# Reading a Three-Helix Binder Against COP9 Signalosome Subunit 8

The target is COP9 signalosome complex subunit 8 from Apocrita, part of the complex that removes NEDD8 from cullin ubiquitin ligases. Every structure and every binding outcome below is computed; none has been measured in a laboratory.

Target: MVLNEVDKLVEELEKTELEAMNGGASAQTYSQLLAVYLYQNDLCNAKYLWKRIPANIKTNNTELQQIWMVGQRMWQRDWPAVHTALNNEWSDDVINIMHALKENVRERAMTLISEAYSSVNLTVLAAMTGLSLEQAKQSAQERGWSLDETTVRPCKMDKEQNTPTQASLTEDQLYKLTQFVSFLEN

Starting binder: DEAEEILDQAKFLLVEISPEAPNDKRAQAIIKLALEAIDRKRERVKNSPKARKKFLKNADYWLEVLRNI

Predicted starting complex, target first:
Amino acid sequence: MVLNEVDKLVEELEKTELEAMNGGASAQTYSQLLAVYLYQNDLCNAKYLWKRIPANIKTNNTELQQIWMVGQRMWQRDWPAVHTALNNEWSDDVINIMHALKENVRERAMTLISEAYSSVNLTVLAAMTGLSLEQAKQSAQERGWSLDETTVRPCKMDKEQNTPTQASLTEDQLYKLTQFVSFLEN
Amino acid sequence: DEAEEILDQAKFLLVEISPEAPNDKRAQAIIKLALEAIDRKRERVKNSPKARKKFLKNADYWLEVLRNI
């Protein structure tokens, strides 16, 4: 599903929240806005939104909490857990956005696996993409990847950038990467 | 192969966090060094059982560090 009017939807939701001032916006508005920020992979705005949502709205709204859980898993980069959190029954208010998010996360995982793995176990592929084993086989075959019973060999064909990451790395993150390089070289 | 799988997962995480904007040159250089180090380590563990054992001793710890970056 393509949300051709995502920018308009975000503007309307942000306007609605702003006009409500002092956290008077509905749980529906917060849920839709959080979901759209996750769809846009705007994890910074998703985190800021979560901080400003009134505590009583957070504690009283299970669906809002479930959307935030998806965001937390995305922030942790635990993609199998993201798909587990996305496997939920969503209300009509957010179902289109959450479905589009699920498709987006799946396609990004397929791209990253094709770039990173020379071979991958089918179970891992299924978990990373949120597909059943049979769906993962079919998806790999449709992409021209080699399949040997339980081992998938991706074909590096993706020149598309589906979800560019705009976040800069902090000094602490760079230090940890440097330590990792030292580990690899020793 | 356990060592190869860990190195592929590390590469996945590095590609995932790689900045696409050219303005973060220091991060790009460090990630490039890490990717090159992965390739060199992959060859070393393939060619040396001792290097493979040494790598595996601490590899899970470092994979978890990468997951939490």

The site on the target has two main parts. One is a helical patch that includes Arg77, Trp79, Arg108, Leu112, Ala116 and Tyr117. The other is the helix near the target's end, from Glu171 to Glu185, with Phe180, Phe183 and Leu184 as its greasy core. A loop around Leu169 lies between them in sequence.

The binder is a bundle of three helices. In its helix 1, Phe12 sits among Trp79, Leu112 and Tyr117 of the target, and Glu16 hydrogen-bonds to Trp79. In helix 2, Arg26 and Arg40 form salt bridges with the target's Glu171 and Glu185. In helix 3, Trp62 covers Gln179, Phe180 and Phe183.

Each step alters the incumbent, meaning the best design so far by prediction. Before reading each outcome, try to guess it.

## Step 1: Glu5 to Asp and Ile69 to Ala

Glu5, in the binder's helix 1, only grazes the target's Val124. Ile69, at the chain's end, lies against Gln173, Lys176 and Leu177, and its backbone hydrogen-bonds to Gln173.

Predicted affinity is about level, so the starting design remains the incumbent. Asp5 has no lasting contact. Ala69 touches only Lys176, and its backbone hydrogen bond moves to Arg77. The greasy contact lost with Leu177 seems to matter little here.

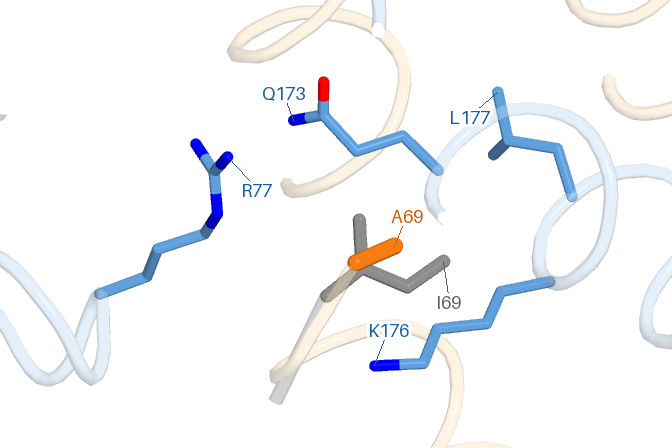
Ile69 to Ala, with the old side chain gray, the new one orange, and the target's Arg77, Gln173, Lys176 and Leu177 blue. Each close-up shows one of several predicted models, with close polar atoms joined by dashes; only those that persist from model to model count as bonds in the text.

## Step 2: Leu7 to Phe and Ser18 to Gly

Both positions are in helix 1. Leu7 brushes the target's Leu184, and Ser18 has no lasting contact.

Again the model sees no real difference, and the incumbent stays. Neither Phe7 nor Gly18 holds on to the target. Elsewhere, Lys41 loses its hydrogen bond to the backbone of Leu184, while Glu20 gains a backbone-to-backbone one with Gln166. Such offsetting shifts may explain the tie.

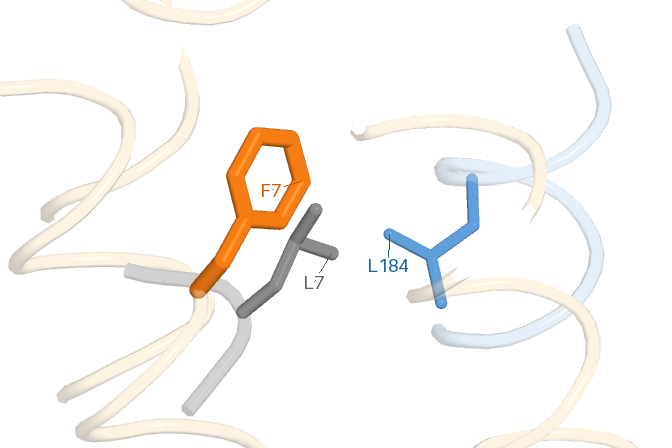
Leu7 to Phe, near the target's Leu184.

## Step 3: Lys11 to Arg and Leu33 to Glu

Lys11, in helix 1, rests against the target's Ala116. Leu33, in helix 2, just reaches Val181.

This pair comes out ahead in the prediction and becomes the incumbent. Arg11 now lies against Tyr117, and its side chain hydrogen-bonds to the backbone of Ala116. Glu33 sits against Val181. The new polar contact from Arg11 probably helps, though the two changes are not separated.

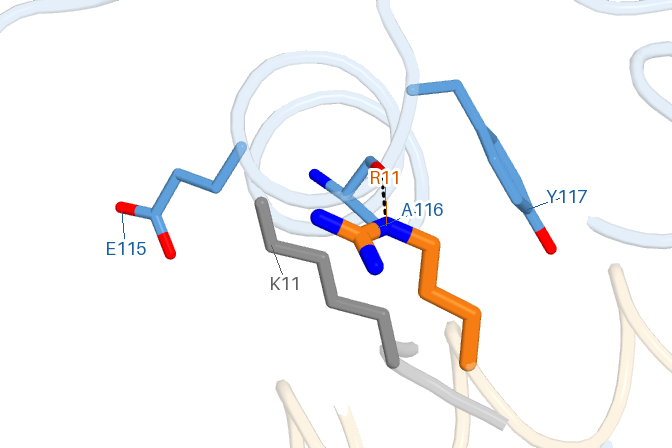
Lys11 to Arg, beside the target's Glu115, Ala116 and Tyr117.

## Step 4: Ala59 to Gly and Ile69 to Gln

Ala59, in helix 3, grazes the target's Phe183. Ile69 has the contacts described in step 1.

The new design is far more likely to bind, by the model, and it replaces the incumbent. Gly59 still grazes Phe183. Gln69 keeps the backbone hydrogen bond to Gln173 and its contact there, but leaves Lys176 and Leu177. Elsewhere, Glu16 gains a salt bridge with Arg77. A polar side chain long enough to reach Gln173 seems to suit this spot, although Gly59 arrives with it.

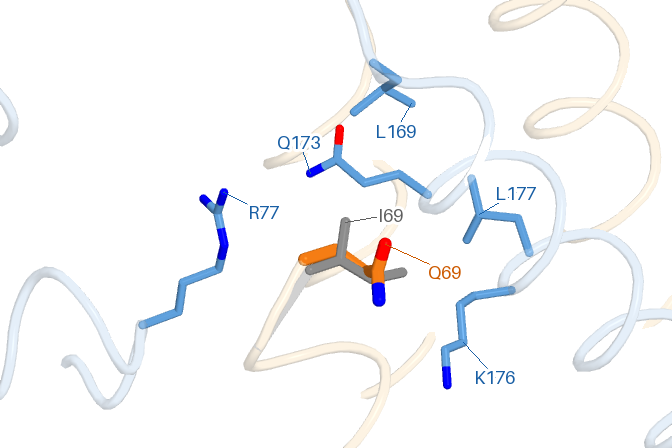
Ile69 to Gln, near the target's Arg77, Leu169, Gln173, Lys176 and Leu177.

## Step 5: Ala21 to Asn and Lys46 to Met

Ala21 is in the loop after helix 1, and Lys46 is in helix 2. Neither has a lasting contact with the target.

A large predicted loss follows, and the incumbent stays. Asn21 and Met46 touch nothing either. What disappears is elsewhere: the salt bridge from Glu16 to Arg77 and the contact between Arg26 and Leu174. Losing that charge pair may account for part of the drop.

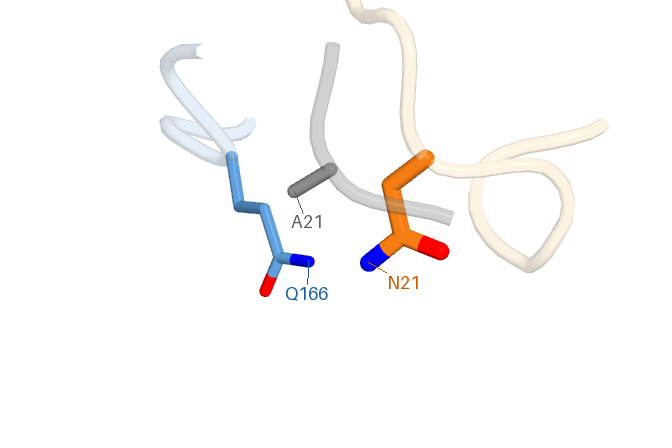
Ala21 to Asn, near the target's Gln166.

## Step 6: Glu20 to Asp and Ala21 to Asn

In the incumbent, Glu20, late in helix 1, forms a salt bridge with the target's Lys159. Ala21 is still free of the target.

Predicted affinity is far lower, so nothing is carried forward. Yet Asp20 keeps the salt bridge, and its side chain adds a hydrogen bond to the backbone of Gln166. Asn21 remains without a contact. The contacts do not explain this result.

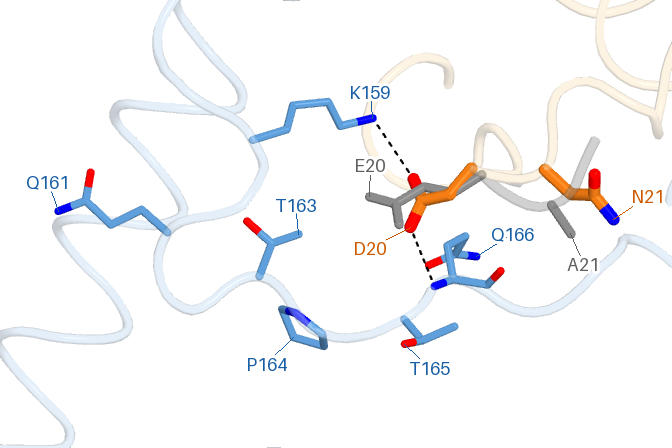
Glu20 to Asp and Ala21 to Asn, near the target's Lys159, Gln161, Thr163, Pro164, Thr165 and Gln166.

## Step 7: Ala10 to Tyr and Ile38 to Val

Ala10, in helix 1, sits against the target's Phe180. Ile38, in helix 2, sits against Leu184.

The pair falls behind in the prediction, and the incumbent holds. Tyr10 spreads over Phe180, Phe183 and Leu184, and Val38 touches Phe180 as well as Leu184. More contact does not bring a better prediction here. Tyrosine is much larger than alanine, so crowding is a possible reason.

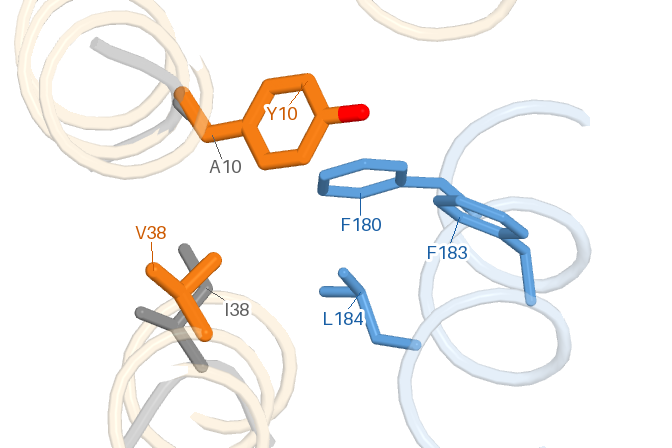
Ala10 to Tyr and Ile38 to Val, beside the target's Phe180, Phe183 and Leu184.

## Step 8: Glu33 to Leu and Leu66 to Gln

Glu33, gained in step 3, rests against the target's Val181. Leu66, in helix 3, covers Phe180.

By the model, this version is less likely to bind, and the incumbent stays. Leu33 keeps its place on Val181. Gln66 still meets Phe180, adds Lys176 and Leu177, and its side chain hydrogen-bonds to the backbone of Lys176. Polar glutamine is probably a poorer partner for Phe180 than leucine, but either change could be responsible.

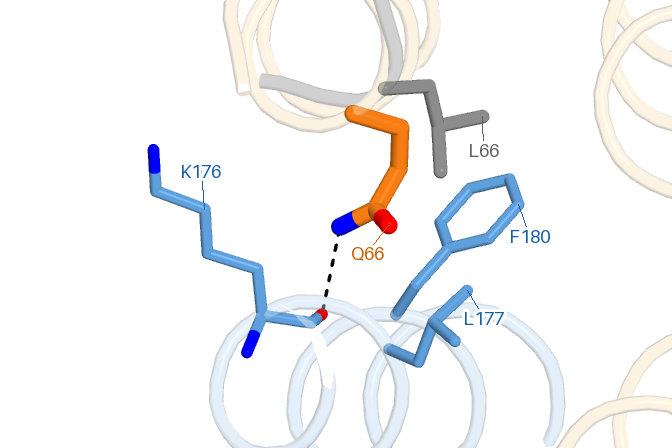
Leu66 to Gln, beside the target's Lys176, Leu177 and Phe180.

## Step 9: Ile38 to Phe and Lys41 to Phe

Both residues are in helix 2 and lie against the target's Leu184. The side chain of Lys41 also hydrogen-bonds to that residue's backbone.

The predicted loss is large, and the incumbent is unchanged. The model does not settle on a placement for this binder, so there are no dependable new contacts to read. Two added aromatic rings may simply be too bulky for this surface.

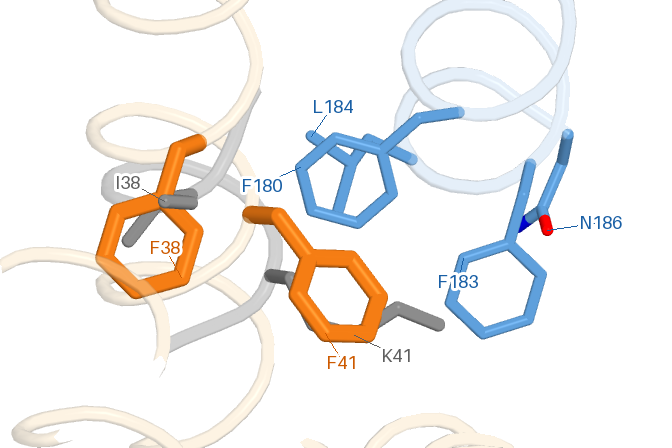
Ile38 to Phe and Lys41 to Phe, near the target's Phe180, Phe183, Leu184 and Asn186.

## Step 10: Ala37 to Lys and Gln69 to Trp

Ala37, in helix 2, touches the target's Leu184 and Glu185. Gln69 holds Gln173 with its backbone and lies against it.

This design comes out far behind in the prediction and is dropped. Lys37 gains a salt bridge with Glu185. Trp69 covers Arg77, Leu169, Gln173 and Leu177, but the backbone hydrogen bond to Gln173 is gone. The bulk of tryptophan may be what disturbs the chain's end, though Lys37 cannot be ruled out as the cause.

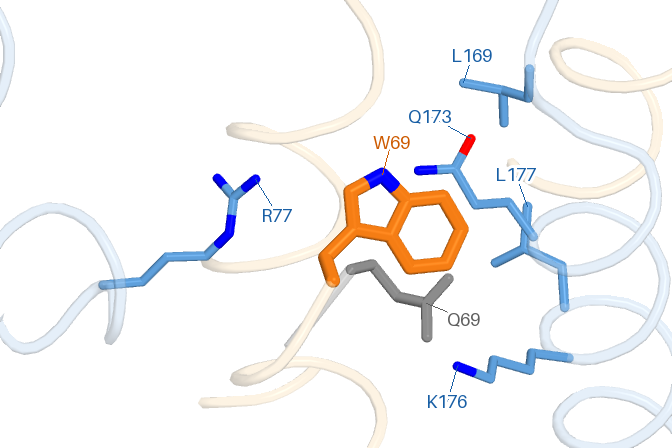
Gln69 to Trp, among the target's Arg77, Leu169, Gln173, Lys176 and Leu177.

## Step 11: Ala21 to Asn and Lys41 to Met

Ala21 still has no lasting contact. Lys41 has the same two links to the target's Leu184 as in step 9.

Predicted affinity is higher, and this design becomes the incumbent. Met41 stays against Leu184 without the hydrogen bond, and Asn21 remains free. Elsewhere, the side chain of Arg67 now hydrogen-bonds to the backbone of Arg77. Uncharged methionine probably suits greasy Leu184 better than lysine does. Asn21 was present in two earlier losses, so its own effect is unclear.

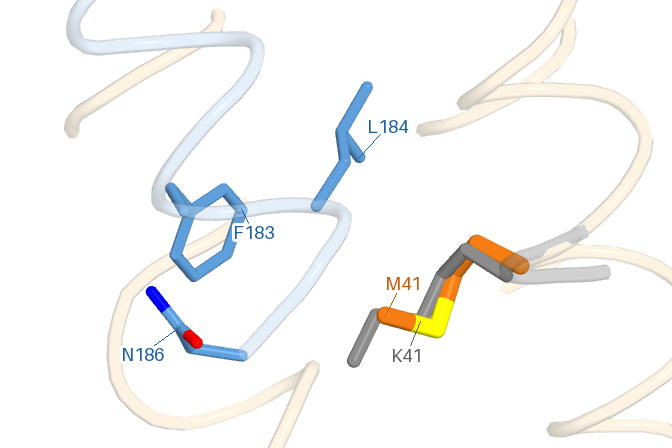
Lys41 to Met, near the target's Phe183, Leu184 and Asn186.

## Step 12: Ala10 to Tyr and Arg42 to Met

Ala10 now only skims the target's Phe180. Arg42, in helix 2, has no lasting contact.

The model predicts much weaker binding, and the incumbent remains. Tyr10 again covers Phe180, Phe183 and Leu184, while Met42 touches nothing. The salt bridge from Glu20 to Lys159 is lost, which may contribute.

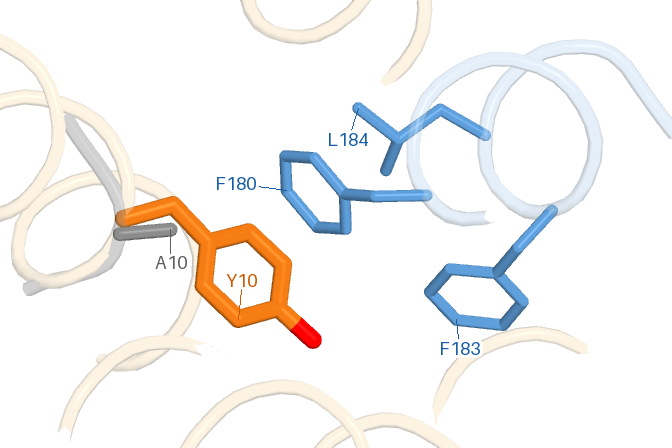
Ala10 to Tyr, with the old binder laid onto the new pose, near the target's Phe180, Phe183 and Leu184.

## Step 13: Ala10 to Tyr and Pro22 to Glu

Ala10 has the same light touch on Phe180. Pro22, in the loop after helix 1, does not hold on to the target.

Once more there is a large predicted loss, and the incumbent stays. Tyr10 meets Phe180 and Leu184, and Glu22 meets nothing. Arg11 loses its hydrogen bond to the backbone of Ala116. Tyr10 has now come out behind with three different partners, which makes its size a more plausible culprit.

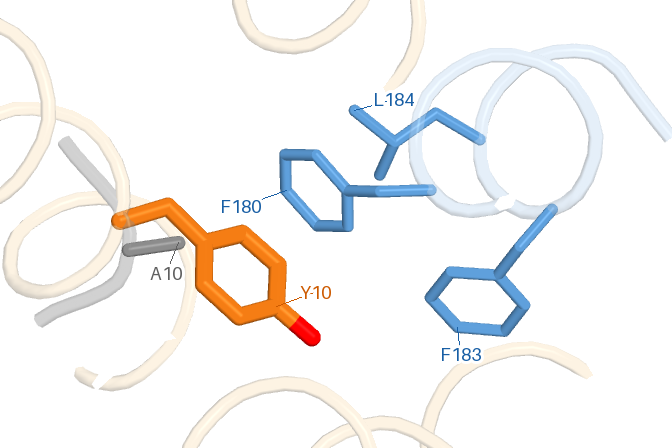
Ala10 to Tyr, near the target's Phe180, Phe183 and Leu184.

## Step 14: Pro19 to Ala and Glu20 to Asp

Pro19, late in helix 1, has no lasting contact. Its neighbor Glu20 forms a salt bridge with the target's Lys159.

The design is more likely to bind, by the model, and becomes the incumbent. Asp20 turns from Lys159 to salt bridges with Arg77 and Arg108, and Glu16 also pairs with Arg108. Ala19 grazes Arg108 and Leu112. Opposite charges meeting at the two arginines are the likely reason, though Asp20 fared badly beside Asn21 in step 6, when Pro19 was still present.

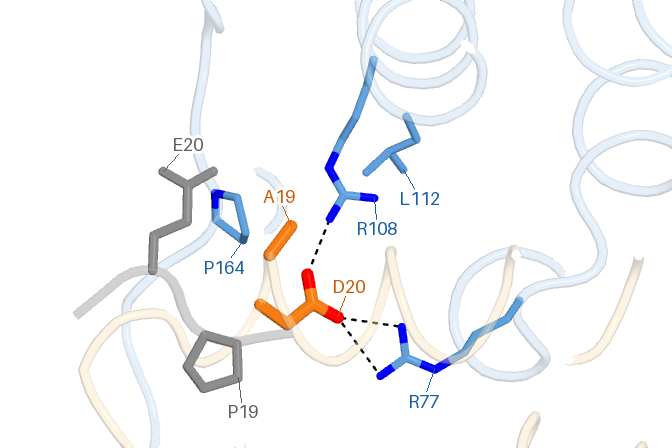
Pro19 to Ala and Glu20 to Asp, with the old binder laid onto the new pose, near the target's Arg77, Arg108, Leu112 and Pro164.

## Step 15: Ile17 to Val and Asp24 to Pro

Ile17, in helix 1, rests against the target's Leu169. Asp24, in the loop, touches Ser168, and its side chain hydrogen-bonds to the backbone of Leu169.

A predicted loss leaves the incumbent in place. Val17 keeps Leu169, but Pro24 loses both of the loop contacts. Proline's side chain cannot form the hydrogen bond that aspartate's did, a likely part of the cost.

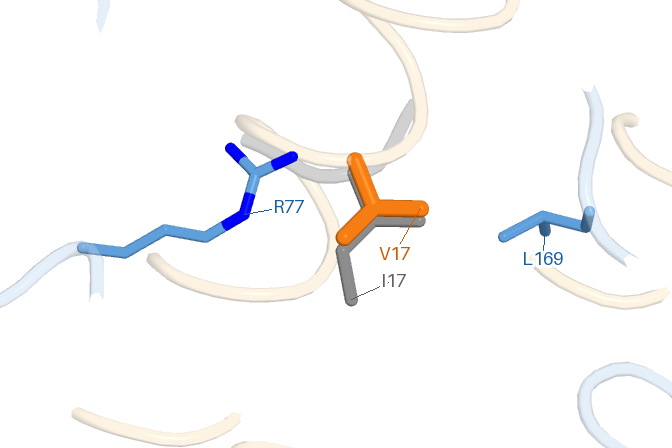
Ile17 to Val, near the target's Arg77 and Leu169.

## Step 16: Leu14 to Lys and Gln69 to Ser

Leu14, in helix 1, grazes the target's Leu177 and Phe180. Gln69 is still bonded to Gln173 through its backbone and lying against it.

Predicted affinity drops far below the incumbent's, so the incumbent stays. Lys14 lies more firmly on Leu177 and Phe180. Ser69 keeps the backbone hydrogen bond but not the side-chain contact. A charged lysine on two greasy residues is a likely problem, and the shorter serine may be another.

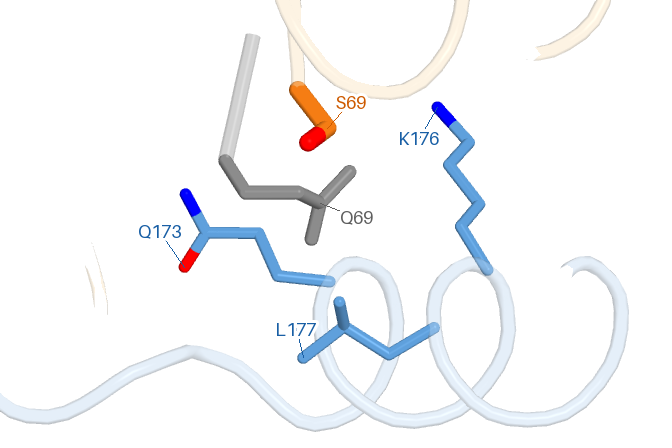
Gln69 to Ser, near the target's Gln173, Lys176 and Leu177.

## Step 17: Glu16 to Leu and Asp24 to Ser

Glu16, in helix 1, forms salt bridges with the target's Arg77 and Arg108 and hydrogen-bonds to Trp79. Asp24 has the loop contacts seen in step 15.

The prediction puts this design far behind, and the incumbent stands. Leu16 still touches Arg77, Trp79 and Leu112, but has no charge to offer the arginines. Ser24 has no lasting contact. Losing those polar links probably explains much of the drop, shared between the two positions in unknown parts.

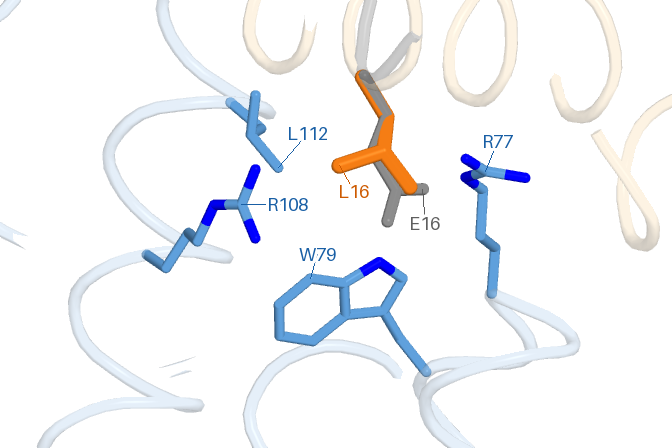
Glu16 to Leu, near the target's Arg77, Trp79, Arg108 and Leu112.

## Step 18: Asp8 to Ile and Trp62 to Val

Asp8, in helix 1, touches the target's Tyr117 and hydrogen-bonds to it through its backbone. Trp62, in helix 3, covers Gln179, Phe180 and Phe183.

This too is far less likely to bind, by the model, and is not carried forward. Ile8 keeps both links to Tyr117. Val62 still meets the two phenylalanines but loses Gln179. Swapping a broad aromatic side chain for a small one is the likelier cause, though Ile8 came with it.

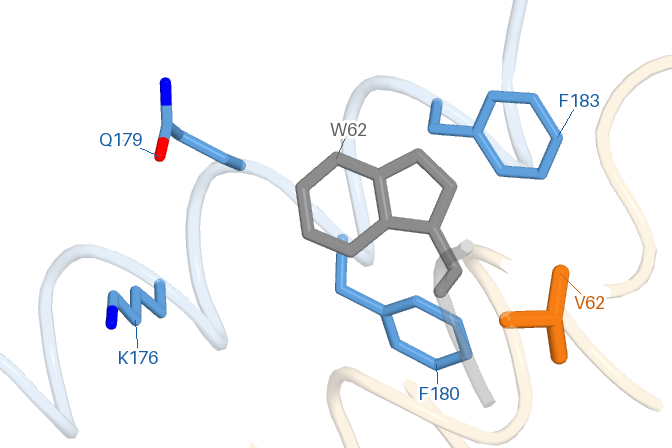
Trp62 to Val, beside the target's Lys176, Gln179, Phe180 and Phe183.

## The Final Design

The incumbent from step 14 is the overall best, with far higher predicted affinity than the start. It carries Arg11, Ala19, Asp20, Asn21, Glu33, Met41, Gly59 and Gln69.

Final binder: DEAEEILDQARFLLVEISADNPNDKRAQAIIKEALEAIDRMRERVKNSPKARKKFLKNGDYWLEVLRNQ

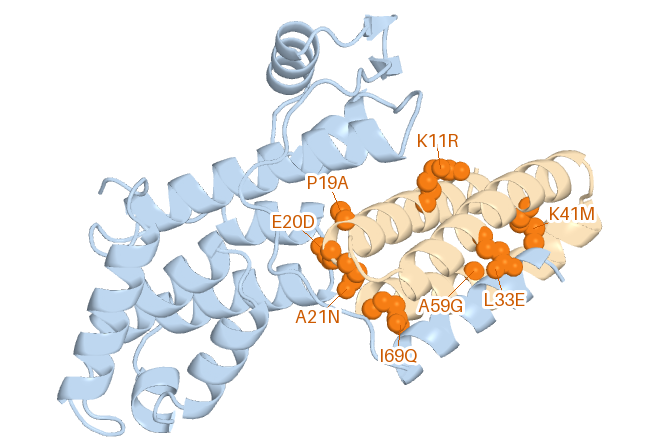
The whole final complex, with the target pale blue, the binder pale orange, and the side chains that differ from the start shown as orange spheres.

## What This Target Wants From a Binder

The predictions favor acidic side chains facing the target's Arg77 and Arg108. Glu16 and Asp20 fill that role, and replacing Glu16 with leucine, alongside a change at Asp24, goes with a large predicted loss. Asp20 depends on its surroundings: it lost beside Asn21 alone, but gained once Ala19 joined it. Nearby, Phe12 fills the greasy pocket around Trp79 and Leu112, and Arg11 suits Ala116 and Tyr117.

Against Phe180, Phe183 and Leu184, the predictions favor greasy side chains of the right size. Trp62 and Leu66 look worth keeping, and Met41 seems to suit Leu184. Position 10 should stay small, since tyrosine there lost every time despite its added contacts. Phenylalanine at both 38 and 41 is also best avoided, as is a lysine at position 14.

At the loop, Asp24 deserves protection: both replacements lost its contacts and came out behind, though each had a partner change. At the chain's end, Gln69 is favored over isoleucine, alanine, serine and tryptophan, again with other changes present each time.

The broader lesson is that more contact does not guarantee a better prediction. Matching charge, polarity and size to each part of the surface is the safer guide, and the favored design still needs a laboratory test.